Client: My target is ribosome-binding factor A from Chloroflexota, and the site mixes oily helical surface with polar side chains and exposed strand backbone. How does a minibinder cover the first while satisfying the rest?

The target sequence: MTRRQEQLNSQMMEILSTVVQSEMQDPRLQMLNVTRIQVNRDASHAMIYVVSLDKEHTPEEIETALGHAKGFLRSVLAQTLDLRHTPDLTFRYDKAAEGTERIMSLFDQIAEERSKNPPHFDEEPNE

The starting binder, 79 residues long: SLKKKLEQQLIEFYSVLEKARKKKFSLEDINLIFIAFQIIVIEIVKKNGGSEELKMEYLDKLKEINKKERKKIVKERNQ

Predicted starting complex, target first:
Amino acid sequence: MTRRQEQLNSQMMEILSTVVQSEMQDPRLQMLNVTRIQVNRDASHAMIYVVSLDKEHTPEEIETALGHAKGFLRSVLAQTLDLRHTPDLTFRYDKAAEGTERIMSLFDQIAEERSKNPPHFDEEPNE
Amino acid sequence: SLKKKLEQQLIEFYSVLEKARKKKFSLEDINLIFIAFQIIVIEIVKKNGGSEELKMEYLDKLKEINKKERKKIVKERNQ
Repeated sequence: MTRRQEQLNSQMMEILSTVVQSEMQDPRLQMLNVTRIQVNRDASHAMIYVVSLDKEHTPEEIETALGHAKGFLRSVLAQTLDLRHTPDLTFRYDKAAEGTERIMSLFDQIAEERSKNPPHFDEEPNE
Repeated sequence: SLKKKLEQQLIEFYSVLEKARKKKFSLEDINLIFIAFQIIVIEIVKKNGGSEELKMEYLDKLKEINKKERKKIVKERNQ
């Protein structure tokens, strides 16, 4: 990724992470988190990966609701970043991030200096 | 007590975020750590029969810690 892509990616990550956590009106989007963003080379398009901590809605329902909120989210980006050309957004539910592998890898990196146990989120093997 | 367990998670989150910052984790990876702690809070409240209000209180506290620590990261990387 170029330096310009990296900067835009970081800015979009900060803005969208905040907005989906606190400014979404749709009840299906109330527990949403952005996991990663992929901006293409000319910044015309961004793929936004999300997970929902609300187990009552399917990935498909979440993606549909985000499709309806796309205009709002693009408007927030345009205003906040003062962009002349705001990337088009596509949303995808991040099924891989729901898996624990990537998160466990991060905790393993942190724990190398100490215990190898993740921070207290599994008290039973099956939970 | 339930509140004690939740307070311990806030302390642990702050400690983990500090280590991740020192190890130069990406903002994306830091957000994944934040997601993991949100899951932990939700499960602790669920397993202990806590209220929706208590759950949201501690999720908001995690959010504030995350916001503060991300500001430090952005500031450090702009210097």

Consultant: Every structure and outcome here comes from computation, with nothing measured. The binder's second helix lies between target strand residues such as N33 and V51 and the helix bearing I103 and F107. Its first helix also meets F107, and its third reaches E14 and Q21. Each design is compared with the incumbent, the best so far.

Client: What happens with binder swaps Q38->E and I42->T?

Consultant: Predicted binding is much weaker, so the start remains the incumbent. Both original residues lie against target L53, and Q38 hydrogen-bonds to target N33. The variant has no reliable pose. Added charge and polarity may suit that leucine poorly, but the two swaps can't be separated.

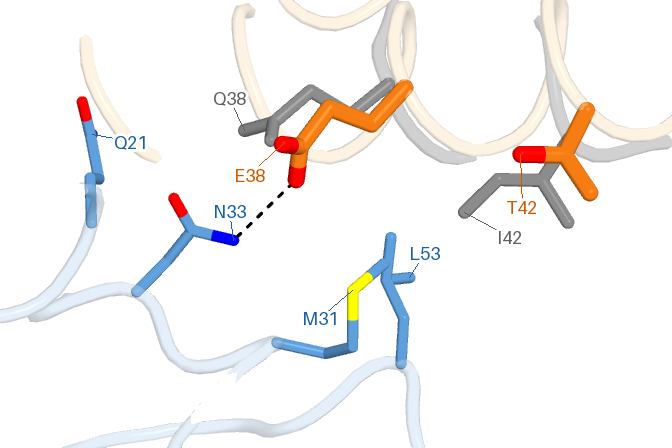
Q38->E and I42->T near target N33 and L53, with old side chains gray, new ones orange and target residues blue. Only one of the repeated predictions is pictured each time, with dashes for its possible hydrogen bonds; some don't hold up in repeat predictions, and the text doesn't count them.

Client: And E69->M, in the third helix?

Consultant: Predicted binding is stronger, making this the incumbent. Neither side chain holds a target contact, so the effect looks indirect. Elsewhere, binder L27 gains target M13, N31 hydrogen-bonds to target S17, and K67 meets target T18, while L32 leaves target T35.

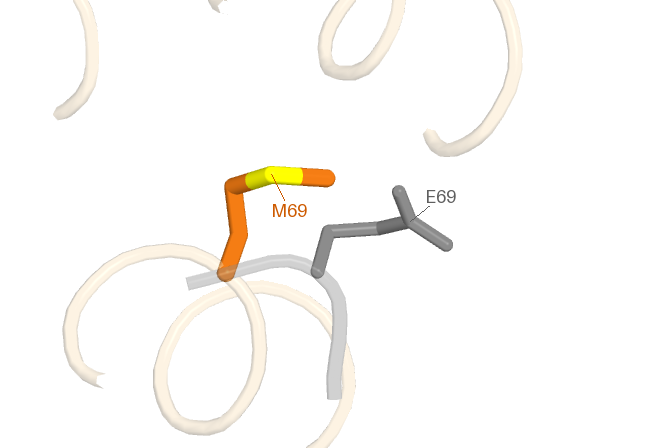
E69->M, with no target residue close enough to draw.

Client: What about F37->A with I40->K, in the second helix?

Consultant: The pair gives stronger predicted binding and is carried forward. Position 37 gives up most of its contact with target F107. But where I40 has no steady partner in the incumbent, K40 lies along target M104 and F107 and forms a salt bridge with D108. Lysine's hydrocarbon stem and charged tip plausibly suit that border.

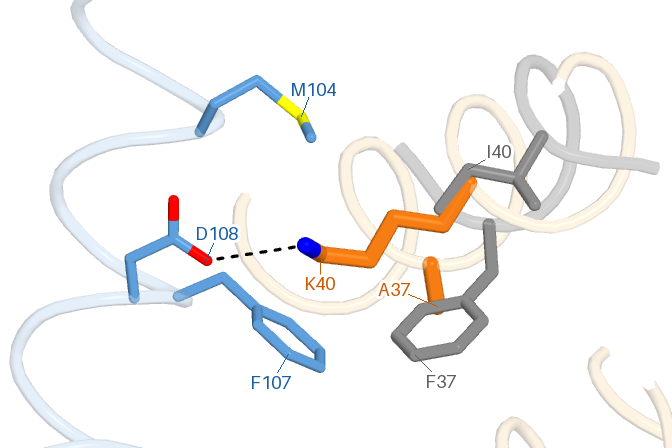
I40->K and F37->A with target M104, F107 and D108.

Client: Suppose we add L32->F and F34->H.

Consultant: Binding is predicted to be much stronger, and we have a new incumbent. Binder residue 32 keeps target T35 and trades L106 for A97 and I103. F34 rests on target Q21, whereas H34 only grazes Q21 and N33. Binder N78 also gains hydrogen bonds to target Q7 and S10. The ring may fill space better, or histidine may suit polar neighbours; neither is tested alone.

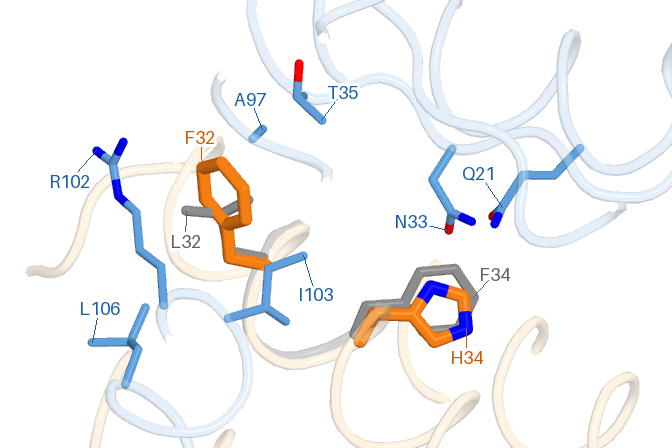
L32->F and F34->H among target Q21, N33, T35, A97, I103 and L106.

Client: How do K23->R and R70->I fare?

Consultant: Predicted binding is weaker, and the incumbent stands. Binder residue 23 keeps its salt bridge to target E113. R70 lies on target E14 and S17 and hydrogen-bonds to T18, while isoleucine retains only E14. Losing that long polar reach is the likelier cause.

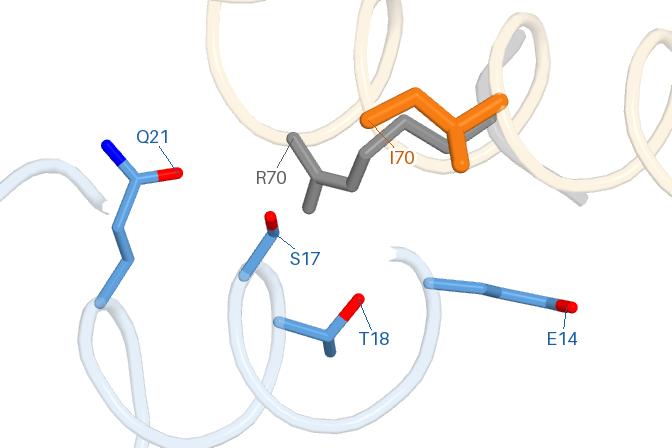
R70->I beside target E14, S17 and T18.

Client: E28->R with F32->I?

Consultant: Predicted binding is about level, so neither is kept. E28 rests on target R36. Arginine adds salt bridges to target D94 and D122 and a hydrogen bond to T35's backbone, but puts like charge beside R36. I32 keeps target I103 and exchanges T35 and A97 for L106 and F121. Gains and costs may cancel.

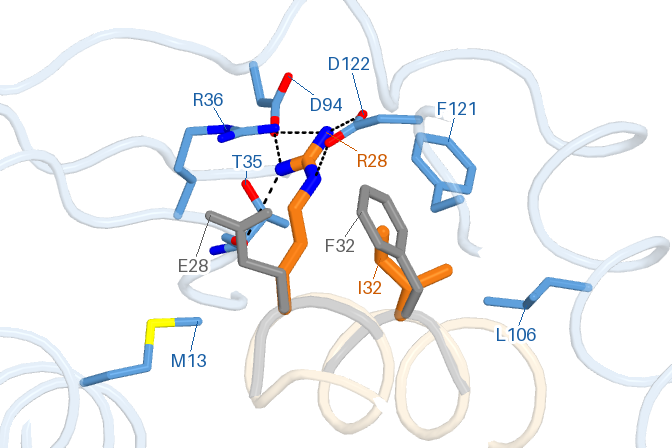
E28->R and F32->I with target T35, R36, D94, L106, F121 and D122.

Client: What if E28->I is paired with Q79->E?

Consultant: That design is set aside, with far weaker predicted binding. I28 only brushes target R36, M13 and T35, and binder residue 79 loses its backbone hydrogen bond to target R3. The third helix also sheds contacts with target S10, E14 and S17. Either swap could be responsible.

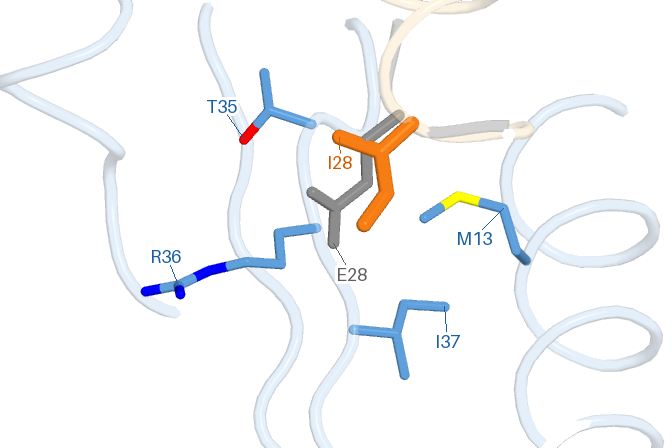
E28->I near target M13, T35 and R36.

Client: And Y14->K with A37->F?

Consultant: The prediction for binding hardly moves, and we keep the incumbent. Binder position 14 has no steady contact either way. The restored F37 covers target F107 again, but binder E12 loses F107 and V16 loses target I110 and A111. The ring seems to redistribute contact without adding much.

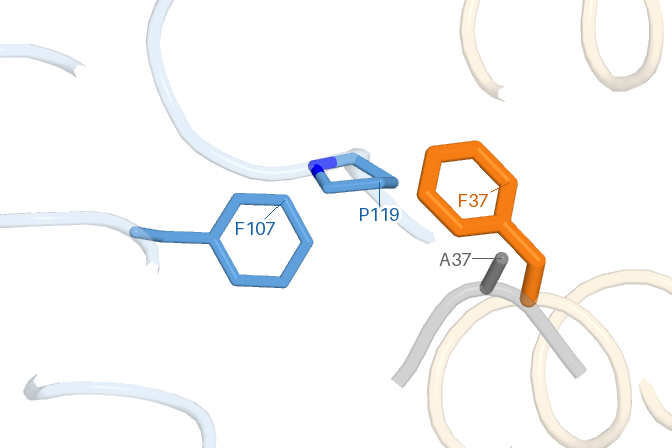
A37->F beside target F107 and P119.

Client: What does I39->N do by itself?

Consultant: It makes predicted binding weaker and is dropped. Binder I39 nestles among target L53, T100 and M104, whereas asparagine scarcely reaches L53 and M104. A polar amide is probably a poor filler for this largely oily spot.

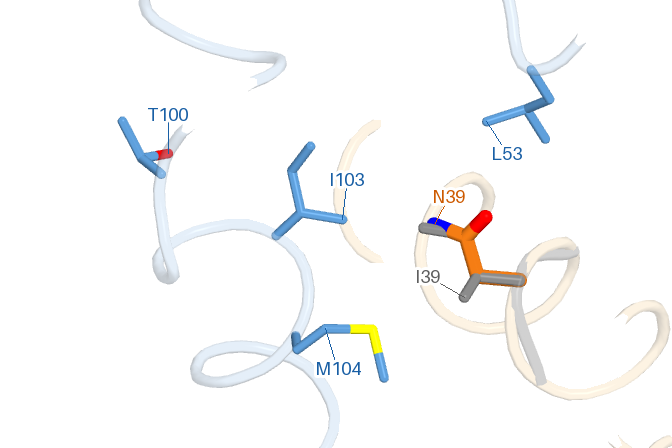
I39->N among target L53, T100 and M104.

Client: How about F32->V and I35->H?

Consultant: Predicted binding comes out weaker, leaving the incumbent in place. V32 trades target A97 for L106. Binder I35 touches target N33 and I103; histidine keeps both, hydrogen-bonds to N33 and adds V51, S52 and L53. Those extra contacts may not repay burying a polar ring, or valine may be too small.

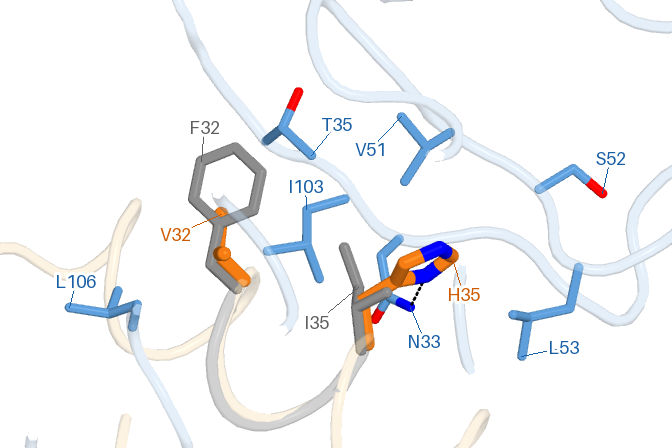
I35->H and F32->V with target N33, T35, V51, L53, I103 and L106.

Client: And F32->V alongside E28->Y?

Consultant: Here predicted binding is much weaker, so the incumbent stays. Y28 keeps target R36, adds T35 and hydrogen-bonds to D94, while V32 holds only I103 and L106. Nearby, binder L27 loses target S10 and M13, and N31 loses S17. Tyrosine may displace this end of the helix, though valine could share the blame.

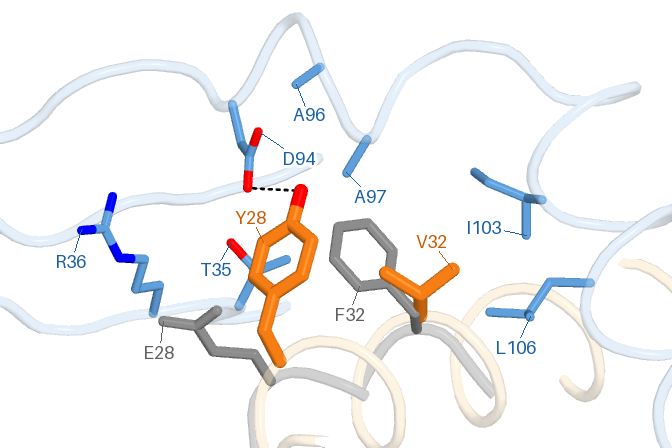
E28->Y and F32->V with target T35, R36, D94, I103 and L106.

Client: What comes of V16->P with V74->A?

Consultant: Far weaker predicted binding, and neither swap survives. Binder V16 covers target F107, I110 and A111; proline meets I110 and R114, and the pose shifts. V74 lies on target S10 and E14, while alanine just skims E14. Proline probably distorts the first helix while alanine thins the third helix's contact.

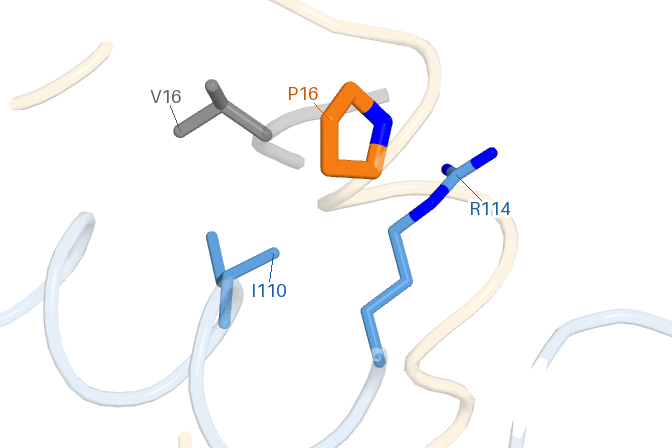
V16->P near target I110 and R114, with the old binder laid onto the new pose.

Client: Q9->I with R70->Y?

Consultant: The incumbent holds, as predicted binding is weaker. Binder position 9 loses only a glancing touch on target F107. Y70 lies on target M13 and E14 but lacks arginine's S17 contact and T18 hydrogen bond. That echoes the design with I70, though both carry a second swap.

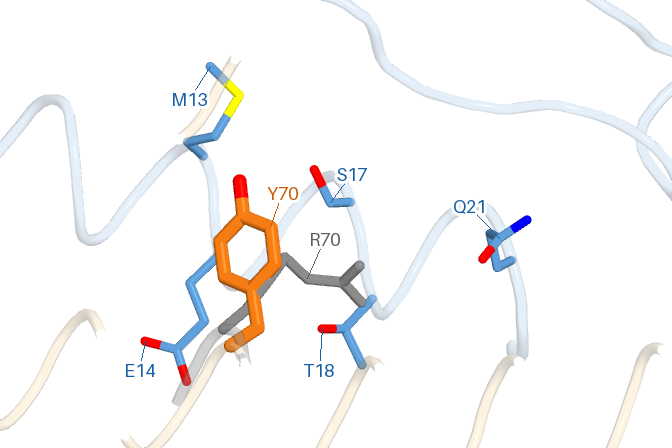
R70->Y with target M13, E14, S17 and T18.

Client: What about N31->I alone?

Consultant: Predicted binding becomes much weaker, so asparagine stays. Binder N31 hydrogen-bonds to target S17 and the backbone of V34, bridging a helix and a strand. Isoleucine touches target M13 and T35 but can make neither bond, which likely explains the loss. Binder L27 and E28 lose contacts too.

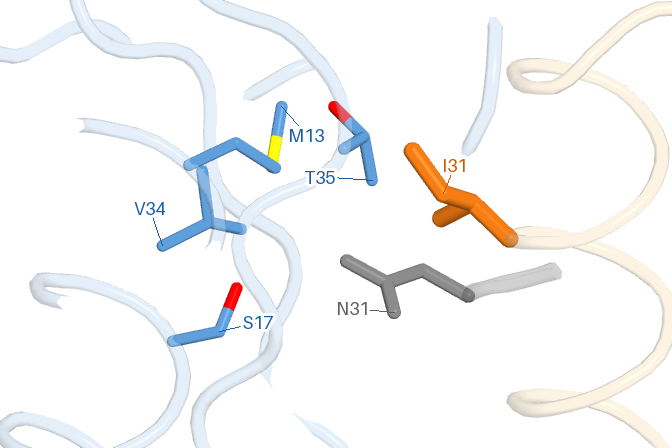
N31->I among target M13, S17, V34 and T35.

Client: And E12->Q with Q38->I?

Consultant: These are discarded, since predicted binding is much weaker. In the incumbent, E12 touches target F107, and Q38 meets L53 while hydrogen-bonding to N33. No dependable pose emerges for the variant. The same happens in the design with E38, hinting that this neutral amide matters.

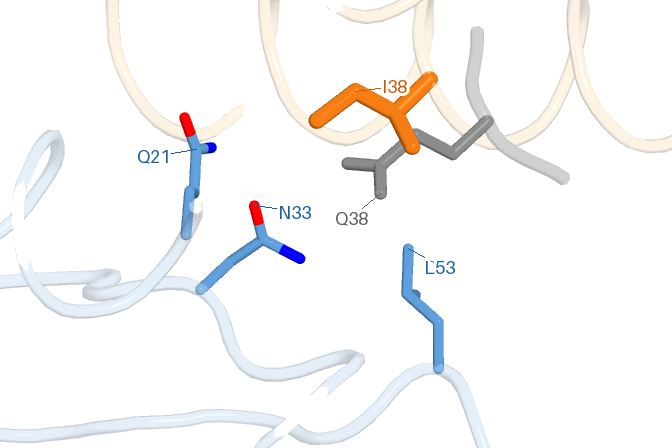
Q38->I near target Q21, N33 and L53.

Client: How does I33->D with N78->R turn out?

Consultant: Predicted binding is far weaker, and the incumbent is retained. Binder I33 sits against target L106, F107 and I110, and N78 hydrogen-bonds to target Q7 and S10. The variant's placement is too uncertain to read contacts from. Burying aspartate in that oily patch is a likely cost, though arginine may contribute.

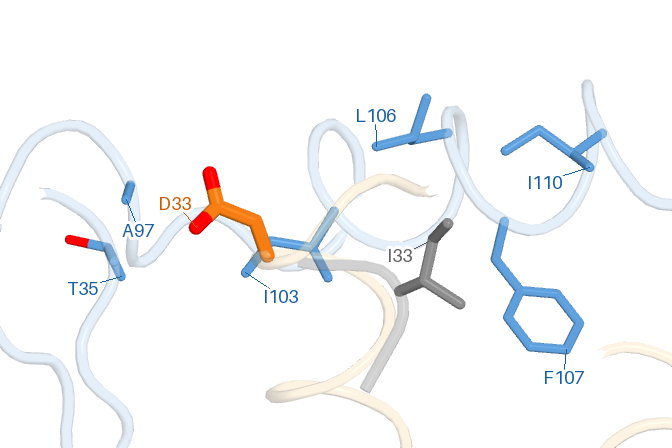
I33->D near target L106, F107 and I110, with the variant laid onto the earlier design's pose.

Client: L27->N on its own?

Consultant: It gives much weaker predicted binding and isn't adopted. Binder L27 rests on target S10 and M13; asparagine keeps only M13. Hydrogen bonds from binder N31, R70 and N78 to target S17, T18 and Q7 also vanish, suggesting that leucine helps seat the binder along that helix.

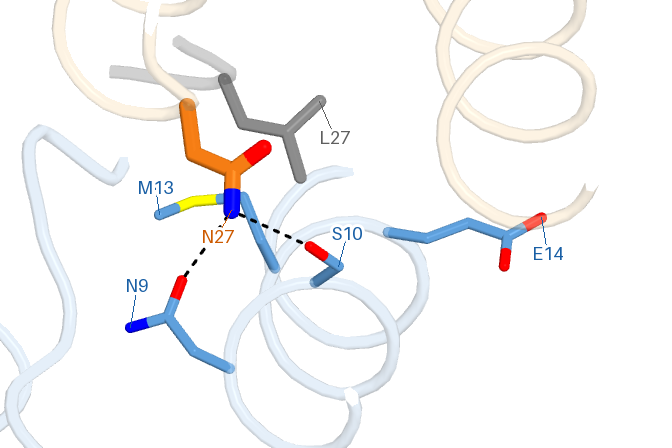
L27->N beside target S10 and M13.

Client: And E12->I with F32->L?

Consultant: Predicted binding is essentially unchanged, so the incumbent stays. I12 touches target F107 as glutamate does, while L32 keeps I103 but loses T35 and A97. Unless I12 compensates, the ring at 32 is dispensable, which cautions against crediting it for the earlier large gain.

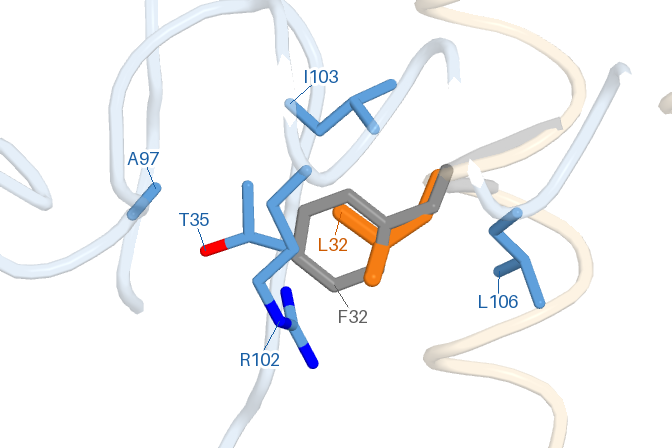
E12->I is not drawn; F32->L is shown with target T35, A97, I103 and L106.

Client: Which design is best overall?

Consultant: The one carrying E69->M, F37->A, I40->K, L32->F and F34->H. Its predicted binding is much stronger than the start's, and its interface is modelled with confidence.

Its sequence: SLKKKLEQQLIEFYSVLEKARKKKFSLEDINFIHIAAQIKVIEIVKKNGGSEELKMEYLDKLKEINKKMRKKIVKERNQ

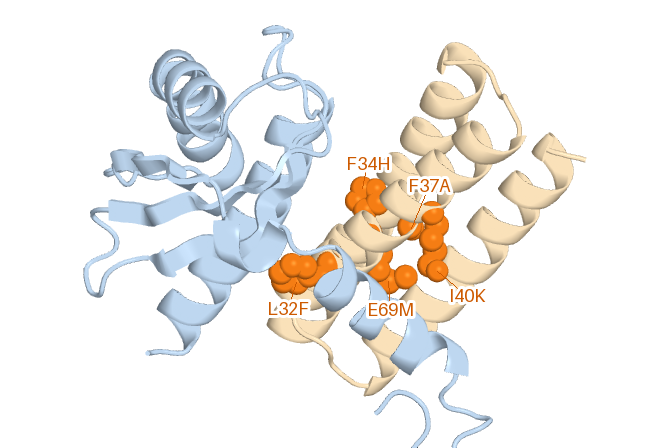
The final complex, target pale blue and binder pale orange, with side chains that differ from the start as orange spheres.

Client: So what does this target want from a binder?

Consultant: The predictions favor hydrophobic side chains at binder 27, against target M13, and 39, against L53 and M104, along with the hydrogen-bonding amide of N31 at S17 and V34. Single swaps support those three.

Paired swaps suggest keeping V16, I33 and I35 on the target helix running from I103 to A111, and phenylalanine, leucine or isoleucine at 32. At the polar margins they favor Q38 for target N33, K40 for D108, R70 for T18 and N78 for Q7 and S10. H34 and M69 belong to the best design, although direct contacts don't explain their roles.

The predictions argue against polar groups in the oily patches, hydrocarbons replacing hydrogen-bonding residues, proline in the first helix, and probably isoleucine or tyrosine at 28 and valine at 32. They also show that a side chain making more contacts need not make a better design.